# Mutating a minibinder against an F5/8 type C domain

A phenylalanine in a loop near the target's N-terminus marks this binding site, with strand residues and further loops around it. The target is an F5/8 type C domain-containing protein from Sporadotrichida, possibly just one domain of it, and the binder is a helical minibinder of 63 residues. Structures and outcomes here are computed, not measured, so read every effect on binding as a prediction.

Target sequence: MEVKCATSFDERFDPNNVLNKDSKKFWVTTGLYPHELLIDLGGTKPINEIKFISTGARKIVIEGCKTTNASEFKKVGESKELMNKTGIQNETVRLTDAAPYCLIKFTIQEGWDDFTSVHNIDFN

Starting binder: GNELKDKIQIMLDLAARFDPPLAEEMKRYAKENPGKSDEEIAAVYAEMLEELFAKRGQRIKVN

The two are predicted to dock like this:
């Protein structure tokens, strides 16, 4: 798995950090919402749900693409409005269309603050 | 190969979502420069997107 595109990038907070389950590293976004993260799953992978760990996020939208050419994305899930009460958000989004996908787009649609961090995204 | 063409398509789709006029300019650039390689096209597209996102206070990365 690898990140193919991130609309917010800083070397200190590399977007690929979201794919490392044991890392204390994370991705931080700056600038204007929305922020998109395009993830290549490394082949076709059946996905039923996505779990993520973040701070400052308000609304996450999940899109899937069944081909590698990034041309046909379809919305396949979204979070509820995330709570900003403890700093750490540990959320699960069950896909409305559980299916095999090649690419997943993880979009931070809205945030509570000027920036958001994402520590891990897990695909099940 | 296919990796450069996929990267070019990713950049076009991104521009279409964030700045549709820029996406049309990018398509026009490729049409007006048929002798440019995919590598040259990708480099120009990357520069155009970097400028767009710099105005939004951020840097973009496409792999």
């Amino acid at each position: 798995m690898e990140v193919k595109c991130a609309t917010s990038f800083d070397e200190r907070f590399d977007p690929n950090n979201v794919l490392n389950k044991d890392s204390k590293k994370f991705w931080v976004t700056t600038g204007l919402y929305p922020h998109e993260l395009l993830i290549d799953l490394g082949g076709t992978k059946p996905i039923n749900e996505i779990k993520f760990i973040s701070t400052g996020a308000r609304k996450i939208v999940i899109e899937g693409c069944k081909t590698t050419n990034a041309s046909e994305f379809k919305k396949v899930g979204e979070s509820k409005e995330l709570m900003n009460k403890t700093g750490i958000q540990n959320e699960t989004v069950r896909l409305t269309d559980a299916a095999p996908y090649c690419l997943i787009k993880f979009t931070i649609q809205e945030g509570w603050d000027d920036f958001t961090s994402v520590h891990n995204i897990d695909f099940n | 190969g296919n990796e450069l063409k996929d990267k070019i398509q990713i950049m076009l789709d991104l521009a279409a979502r964030f700045d549709p006029p820029l996406a049309e300019e990018m398509k026009r650039y490729a049409k007006e420069n048929p002798g440019k390689s995919d590598e040259e096209i990708a480099a120009v597209y990357a520069e155009m997107l970097e400028e767009l996102f710099a105005k939004r206070g951020q840097r973009i990365k496409v792999n």

In the starting model, the binder's first helix lies against target C5, T7, P34, E36 and L38. Its third helix reaches target T7 and L32, and its C-terminal tail forms backbone hydrogen bonds with target K4, A6 and F9. Every mutation is in the binder, and each variant is built on and compared with the incumbent, the best design so far.

## Q9M+R17L+G57A

Is the binder with Q9M+R17L+G57A predicted to be weaker or stronger? Much weaker, and the model cannot place it reliably. In the first helix, binder R17 forms a salt bridge with target E36, which leucine cannot do. Binder Q9 only grazes target N69, and the tail's G57 grazes target T30 and G31. Lost charge pairing or a stiffer tail could be responsible, but the mutations cannot be separated.

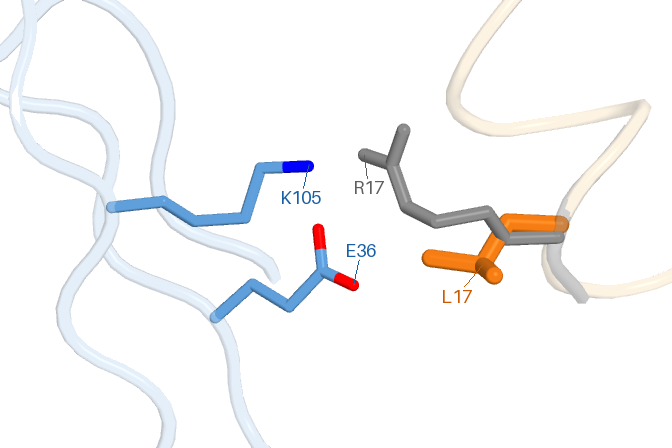
R17L laid onto the earlier pose near target E36 and K105, with the old side chain gray, the new one orange and target residues blue. In every panel, a dashed line is a polar contact in that particular model; the text follows the consensus of the predictions, so the two can differ.

## K61Y

Is K61Y modelled as harmful or helpful to the complex? Helpful, and it becomes the incumbent. The tail's lysine touches target F9 and makes a backbone hydrogen bond with target A6. Tyrosine keeps both, adds packing against target V3, K4 and C5, and hydrogen-bonds to target N16. Its broad ring probably covers this partly nonpolar patch better than a flexible, charged chain.

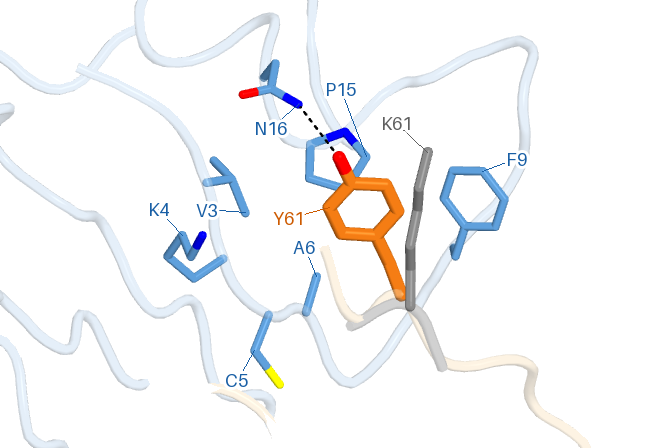
K61Y among target V3, K4, C5, A6, F9 and N16.

## I60E

Which tag does the prediction give I60E: better, worse or tie? Worse by a wide margin, with no dependable binding pose. Binder I60, in the tail, rests against target T7. Glutamate likely brings a charge that needs water into a spot suited to a hydrophobic side chain.

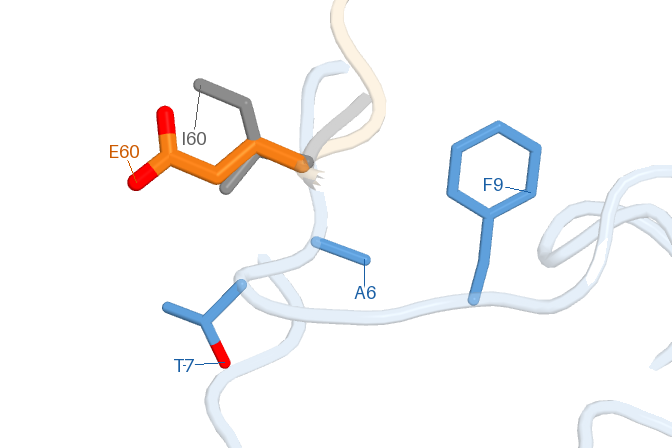
I60E beside target A6, T7 and F9.

## I60V

Does I60V give a better, worse or equivalent predicted binder? Equivalent, so the incumbent stays. The smaller valine trades packing on target T7 for light contact with target A6, T7 and F9, while binder Y61 shifts from target K4 toward A6. Staying nonpolar appears to matter more here than filling the space exactly.

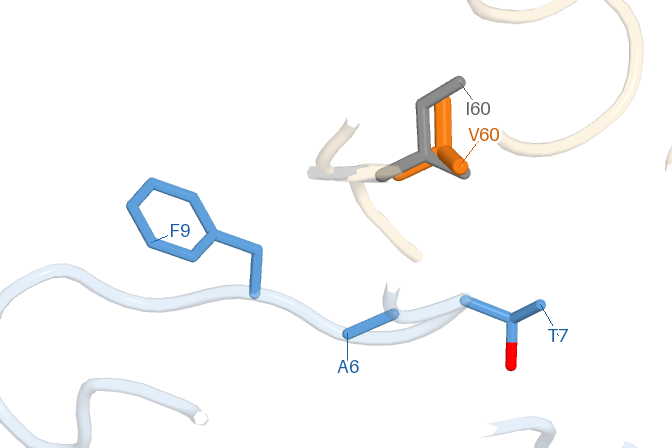
I60V beside target A6, T7 and F9.

## L14F+R59K

Should we expect weaker or stronger binding from L14F+R59K? Far weaker, and no convincing complex forms in the model. Binder L14, in the first helix, sits against target C5, where a rigid ring may not fit. The tail's R59 pairs backbones with target F9, lies against it and forms a salt bridge with target E11. Lysine keeps the charge but has less reach and no flat guanidinium group. Either mutation could be the cause.

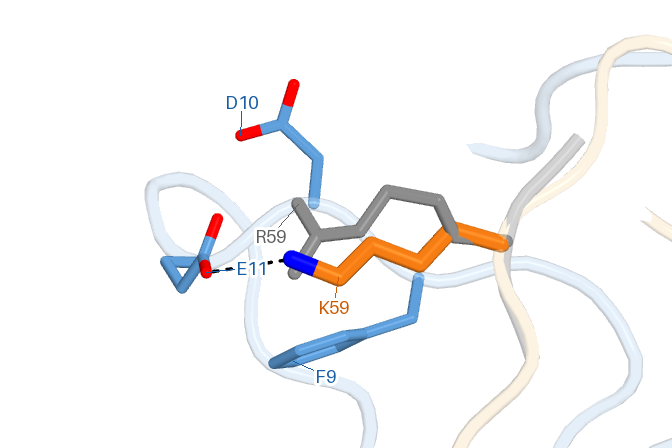
R59K near target F9, D10 and E11.

## F18L+F53M+I60L

Does F18L+F53M+I60L harm or help the computed complex? It harms it greatly. Binder F18, in the first helix, spans target T7, P34 and E36, whereas leucine there holds no lasting contact. Methionine at 53 keeps the third helix's contact with target T7, and leucine at 60 only brushes target C5, A6, T7 and F9. Binder D13 also loses a salt bridge with target K105. The missing F18 ring is a plausible cause, though it is not tested alone.

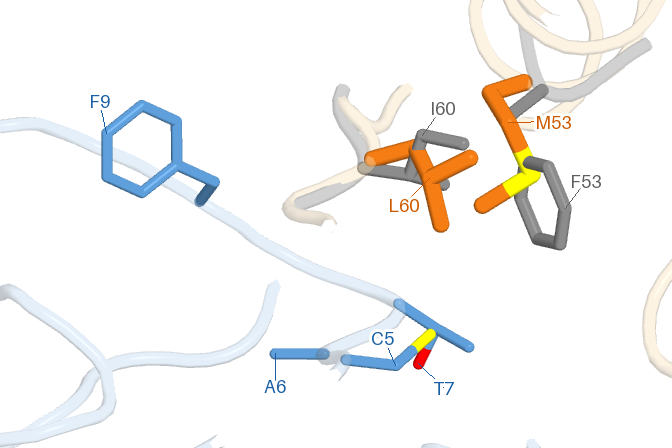
I60L and F53M near target C5, A6, T7 and F9.

## I10Q

How should I10Q be tagged in the prediction: better, worse or tie? Much worse. Binder I10 packs from the first helix onto target K4, C5 and L38. Glutamine keeps L38 and reaches target A70, but lets go of K4 and C5, and binder L14 loses target C5 too. A polar amide seems to disrupt this hydrophobic cluster, and a new hydrogen bond from binder D6 to target T68 does not make up for it.

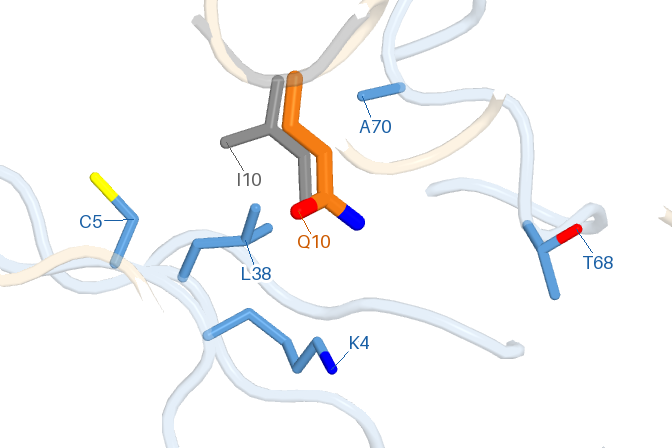
I10Q among target K4, C5, L38, T68 and A70.

## D13E+R56A+R59V

Is D13E+R56A+R59V expected to be a better, worse or equivalent binder? A far worse one, whose position on the target is uncertain. Binder R56, in the third helix, packs against target L32 and hydrogen-bonds to its backbone. Alanine cannot supply that side-chain bond, and valine at 59 cannot form a salt bridge with target E11. Glutamate at 13 lengthens the acid that pairs with target K105 near the like-charged E36. Removing both arginines looks costly, but each mutation's share is unknown.

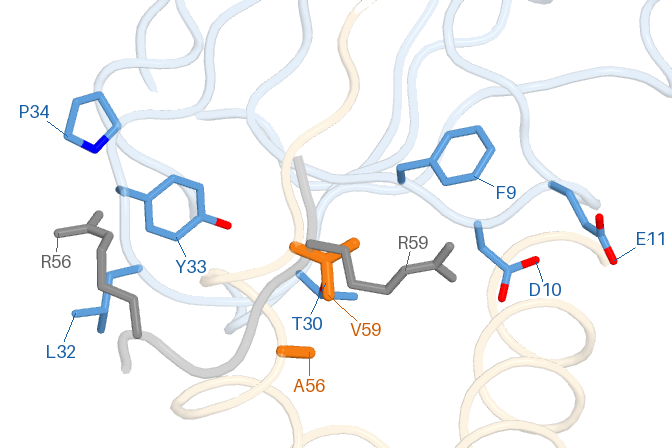
R59V and R56A near target F9, E11, T30, L32 and P34.

## Y61P

Is predicted binding weaker or stronger with Y61P? Much weaker, and the model finds no trustworthy pose. Proline removes the aromatic ring that covers target V3, K4, C5 and F9. It also lacks a backbone NH and restricts the chain's shape, which probably upsets the tail's backbone pairing with target A6.

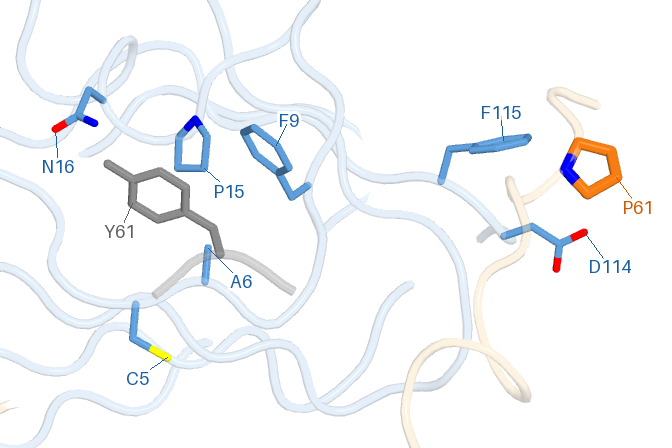
Y61P laid onto the earlier pose near target C5, A6, F9, P15 and N16.

## L14F+R56V

Is L14F+R56V predicted to harm or help the complex? To harm it severely, leaving no well-defined binding mode. Valine at 56 cannot replace arginine's hydrogen bond to the backbone of target L32, and phenylalanine at 14 may again crowd target C5. Both variants containing L14F fare badly, but each also replaces a contacting arginine, so the ring remains only a suspect.

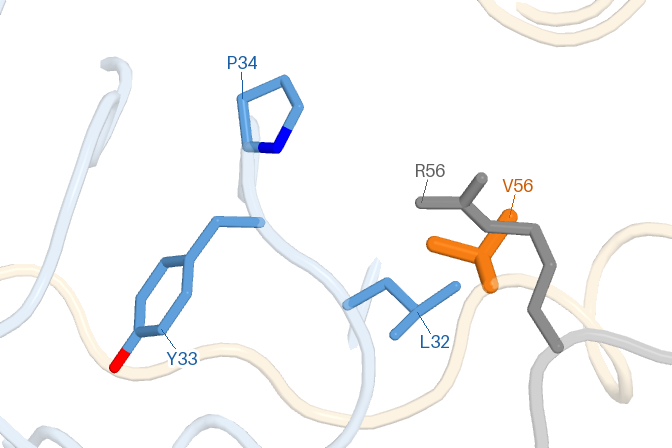
R56V laid onto the earlier pose near target L32, Y33 and P34.

## I10V+Y61L+N63Q

Better, worse or tie: what is the computed verdict on I10V+Y61L+N63Q? A tie, and the incumbent stays. Valine at 10 loses target K4 but keeps C5 and L38, the pair that glutamine splits. Leucine at 61 preserves the backbone bond with target A6 and packs on target F9 and P15, giving up tyrosine's other contacts. Glutamine at the binder's C-terminus still pairs with target K4, and bonds to the backbone of target V3 in place of E2. Keeping the nonpolar contacts and backbone pairing may be enough, although gains and losses could also cancel.

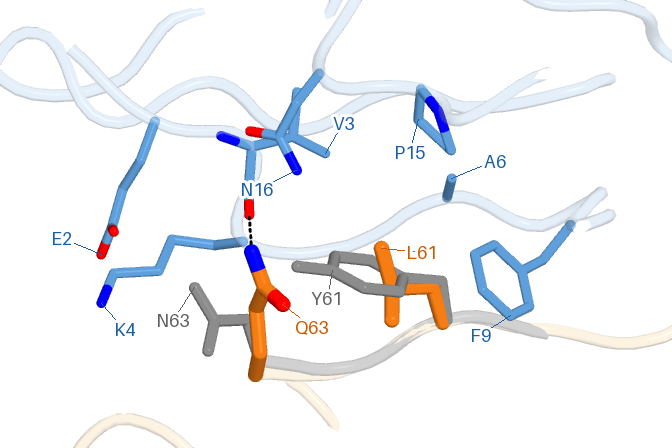
Y61L and N63Q near target E2, V3, K4, A6, F9 and P15.

## Q9N+A46L

Does the model rate Q9N+A46L a better, worse or equivalent binder? Better, and both mutations carry forward. Binder Q9 rests on target A70, while the shorter asparagine hydrogen-bonds to the backbone of target N69. Nearby, binder D6 gains contacts with target T68 and N69. Position 46, in the third helix, has no persistent target contact before or after. The first helix may grip this loop more closely, or leucine may improve the binder's own packing.

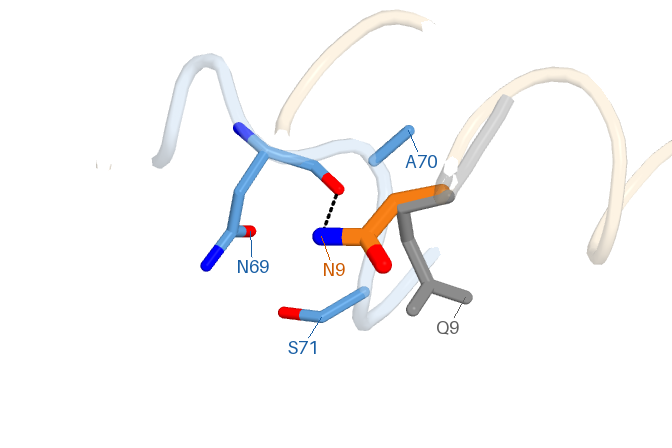
Q9N beside target N69, A70 and S71.

## D6N

Is the binder with D6N expected to be weaker or stronger? Neither, so D6 stays. This first-helix aspartate hydrogen-bonds to target T68 and packs against T68 and N69. Asparagine bonds to the T68 backbone instead and loses the packing, while binder N63 loses its bond to the backbone of target V3. A negative charge appears unnecessary here.

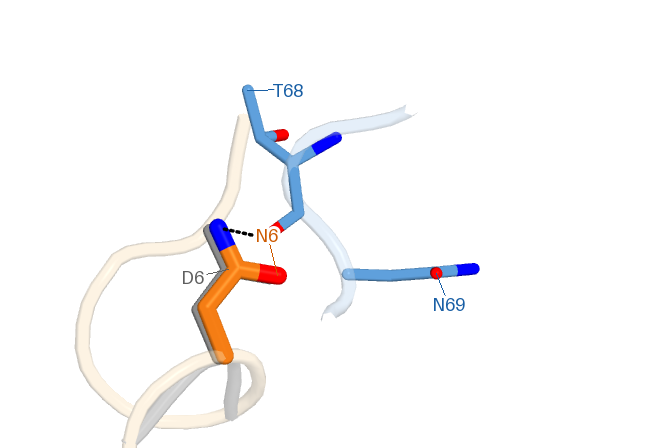
D6N beside target T68 and N69.

## R17L+F53S+N63S

In the model, is R17L+F53S+N63S harmful or helpful? Very harmful, with no reliable docking. Binder R17 now forms salt bridges with target E36 and E63, which leucine forfeits. Serine at 53 removes the ring lying on target T7, and serine at 63 shortens a residue that contacts target E2, V3 and K4. Leucine may be a poor match for the charged patch, but both R17L variants carry other mutations that could explain the result.

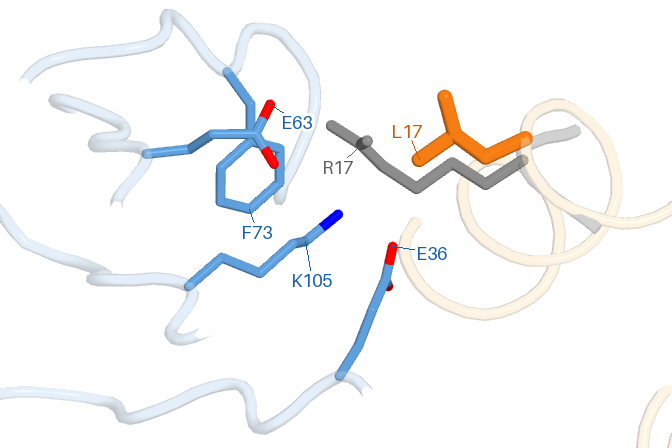
R17L laid onto the earlier pose near target E36, E63, F73 and K105.

## D6Q+R17D+I60V

Which predicted tag fits D6Q+R17D+I60V: better, worse or tie? Better, and it takes over as the incumbent. Glutamine at 6 hydrogen-bonds to target D40 as well as the T68 backbone. Aspartate at 17 gives up arginine's salt bridges and now lies near the like-charged target E36 and E63, but it turns a repulsion from target K105 into a salt bridge. This mixed patch apparently accommodates either charge.

Valine at 60 again makes only light contact, and binder Y61 loses its hydrogen bond to target N16. Since I60V alone is neutral in an earlier design, the gain more likely comes from position 6, position 17 or both.

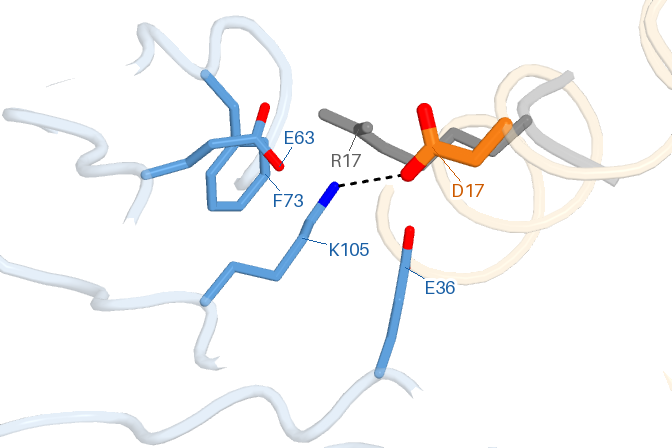
R17D among target E36, E63, F73 and K105.

## V60M

Is V60M computed to be a better, worse or equivalent binder? Equivalent, and valine is kept. Methionine skims target A6, T7 and F9 just as valine does, while binder Y61 swaps target A6 packing for K4. The longer chain finds nothing new to hold, consistent with a position that accepts several nonpolar shapes.

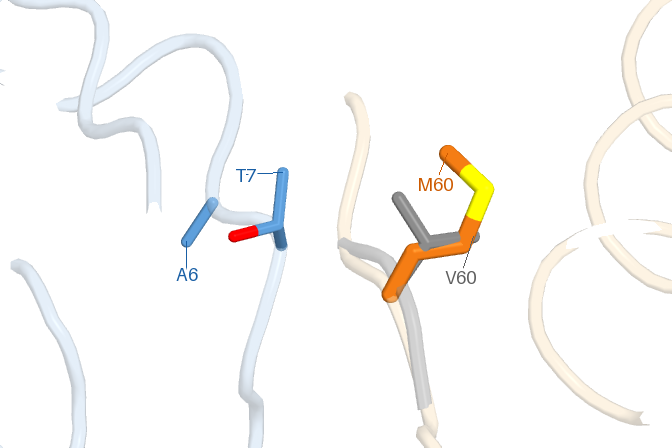
V60M beside target A6 and T7.

## What this target wants from a binder

The best design overall carries D6Q+Q9N+R17D+A46L+I60V+Y61 in place of K61, with a confidently modelled interface and far better predicted binding than the start.

Final binder: GNELKQKINIMLDLAADFDPPLAEEMKRYAKENPGKSDEEIAAVYLEMLEELFAKRGQRVYVN

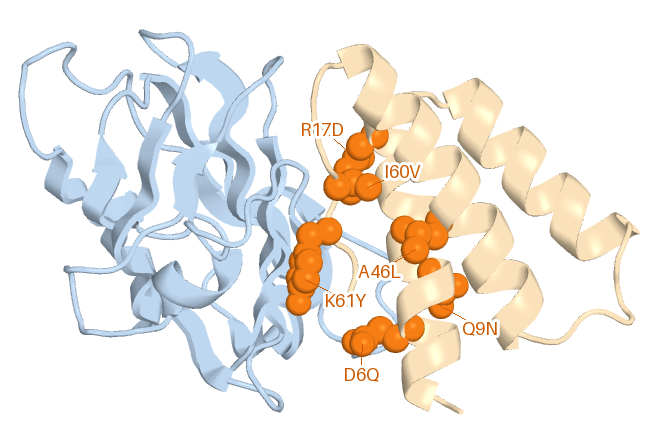
The final complex, with the target pale blue, the binder pale orange and side chains that differ from the start as orange spheres.

Along the binder's first helix, the predictions favor a hydrophobic side chain at 10, isoleucine or perhaps valine, against target C5 and L38. They favor short to medium polar residues at 6 and 9 that can hydrogen-bond to target D40 and the backbone of T68 and N69. Binder D13 and D17 both pair with target K105, although arginine also serves at 17.

In the tail, they favor backbone pairing with target K4, A6 and F9, a nonpolar residue at 60, and tyrosine or possibly leucine at 61 against target F9. Binder L14, F18, F53, R56 and R59 are worth keeping for their contacts with target C5, T7, P34, L32 and E11. Every variant that replaces one of them is predicted to be far worse, but always alongside other mutations.

The clearest things to avoid, each predicted to be very damaging on its own, are glutamine at binder position 10, glutamate at 60 and proline at 61.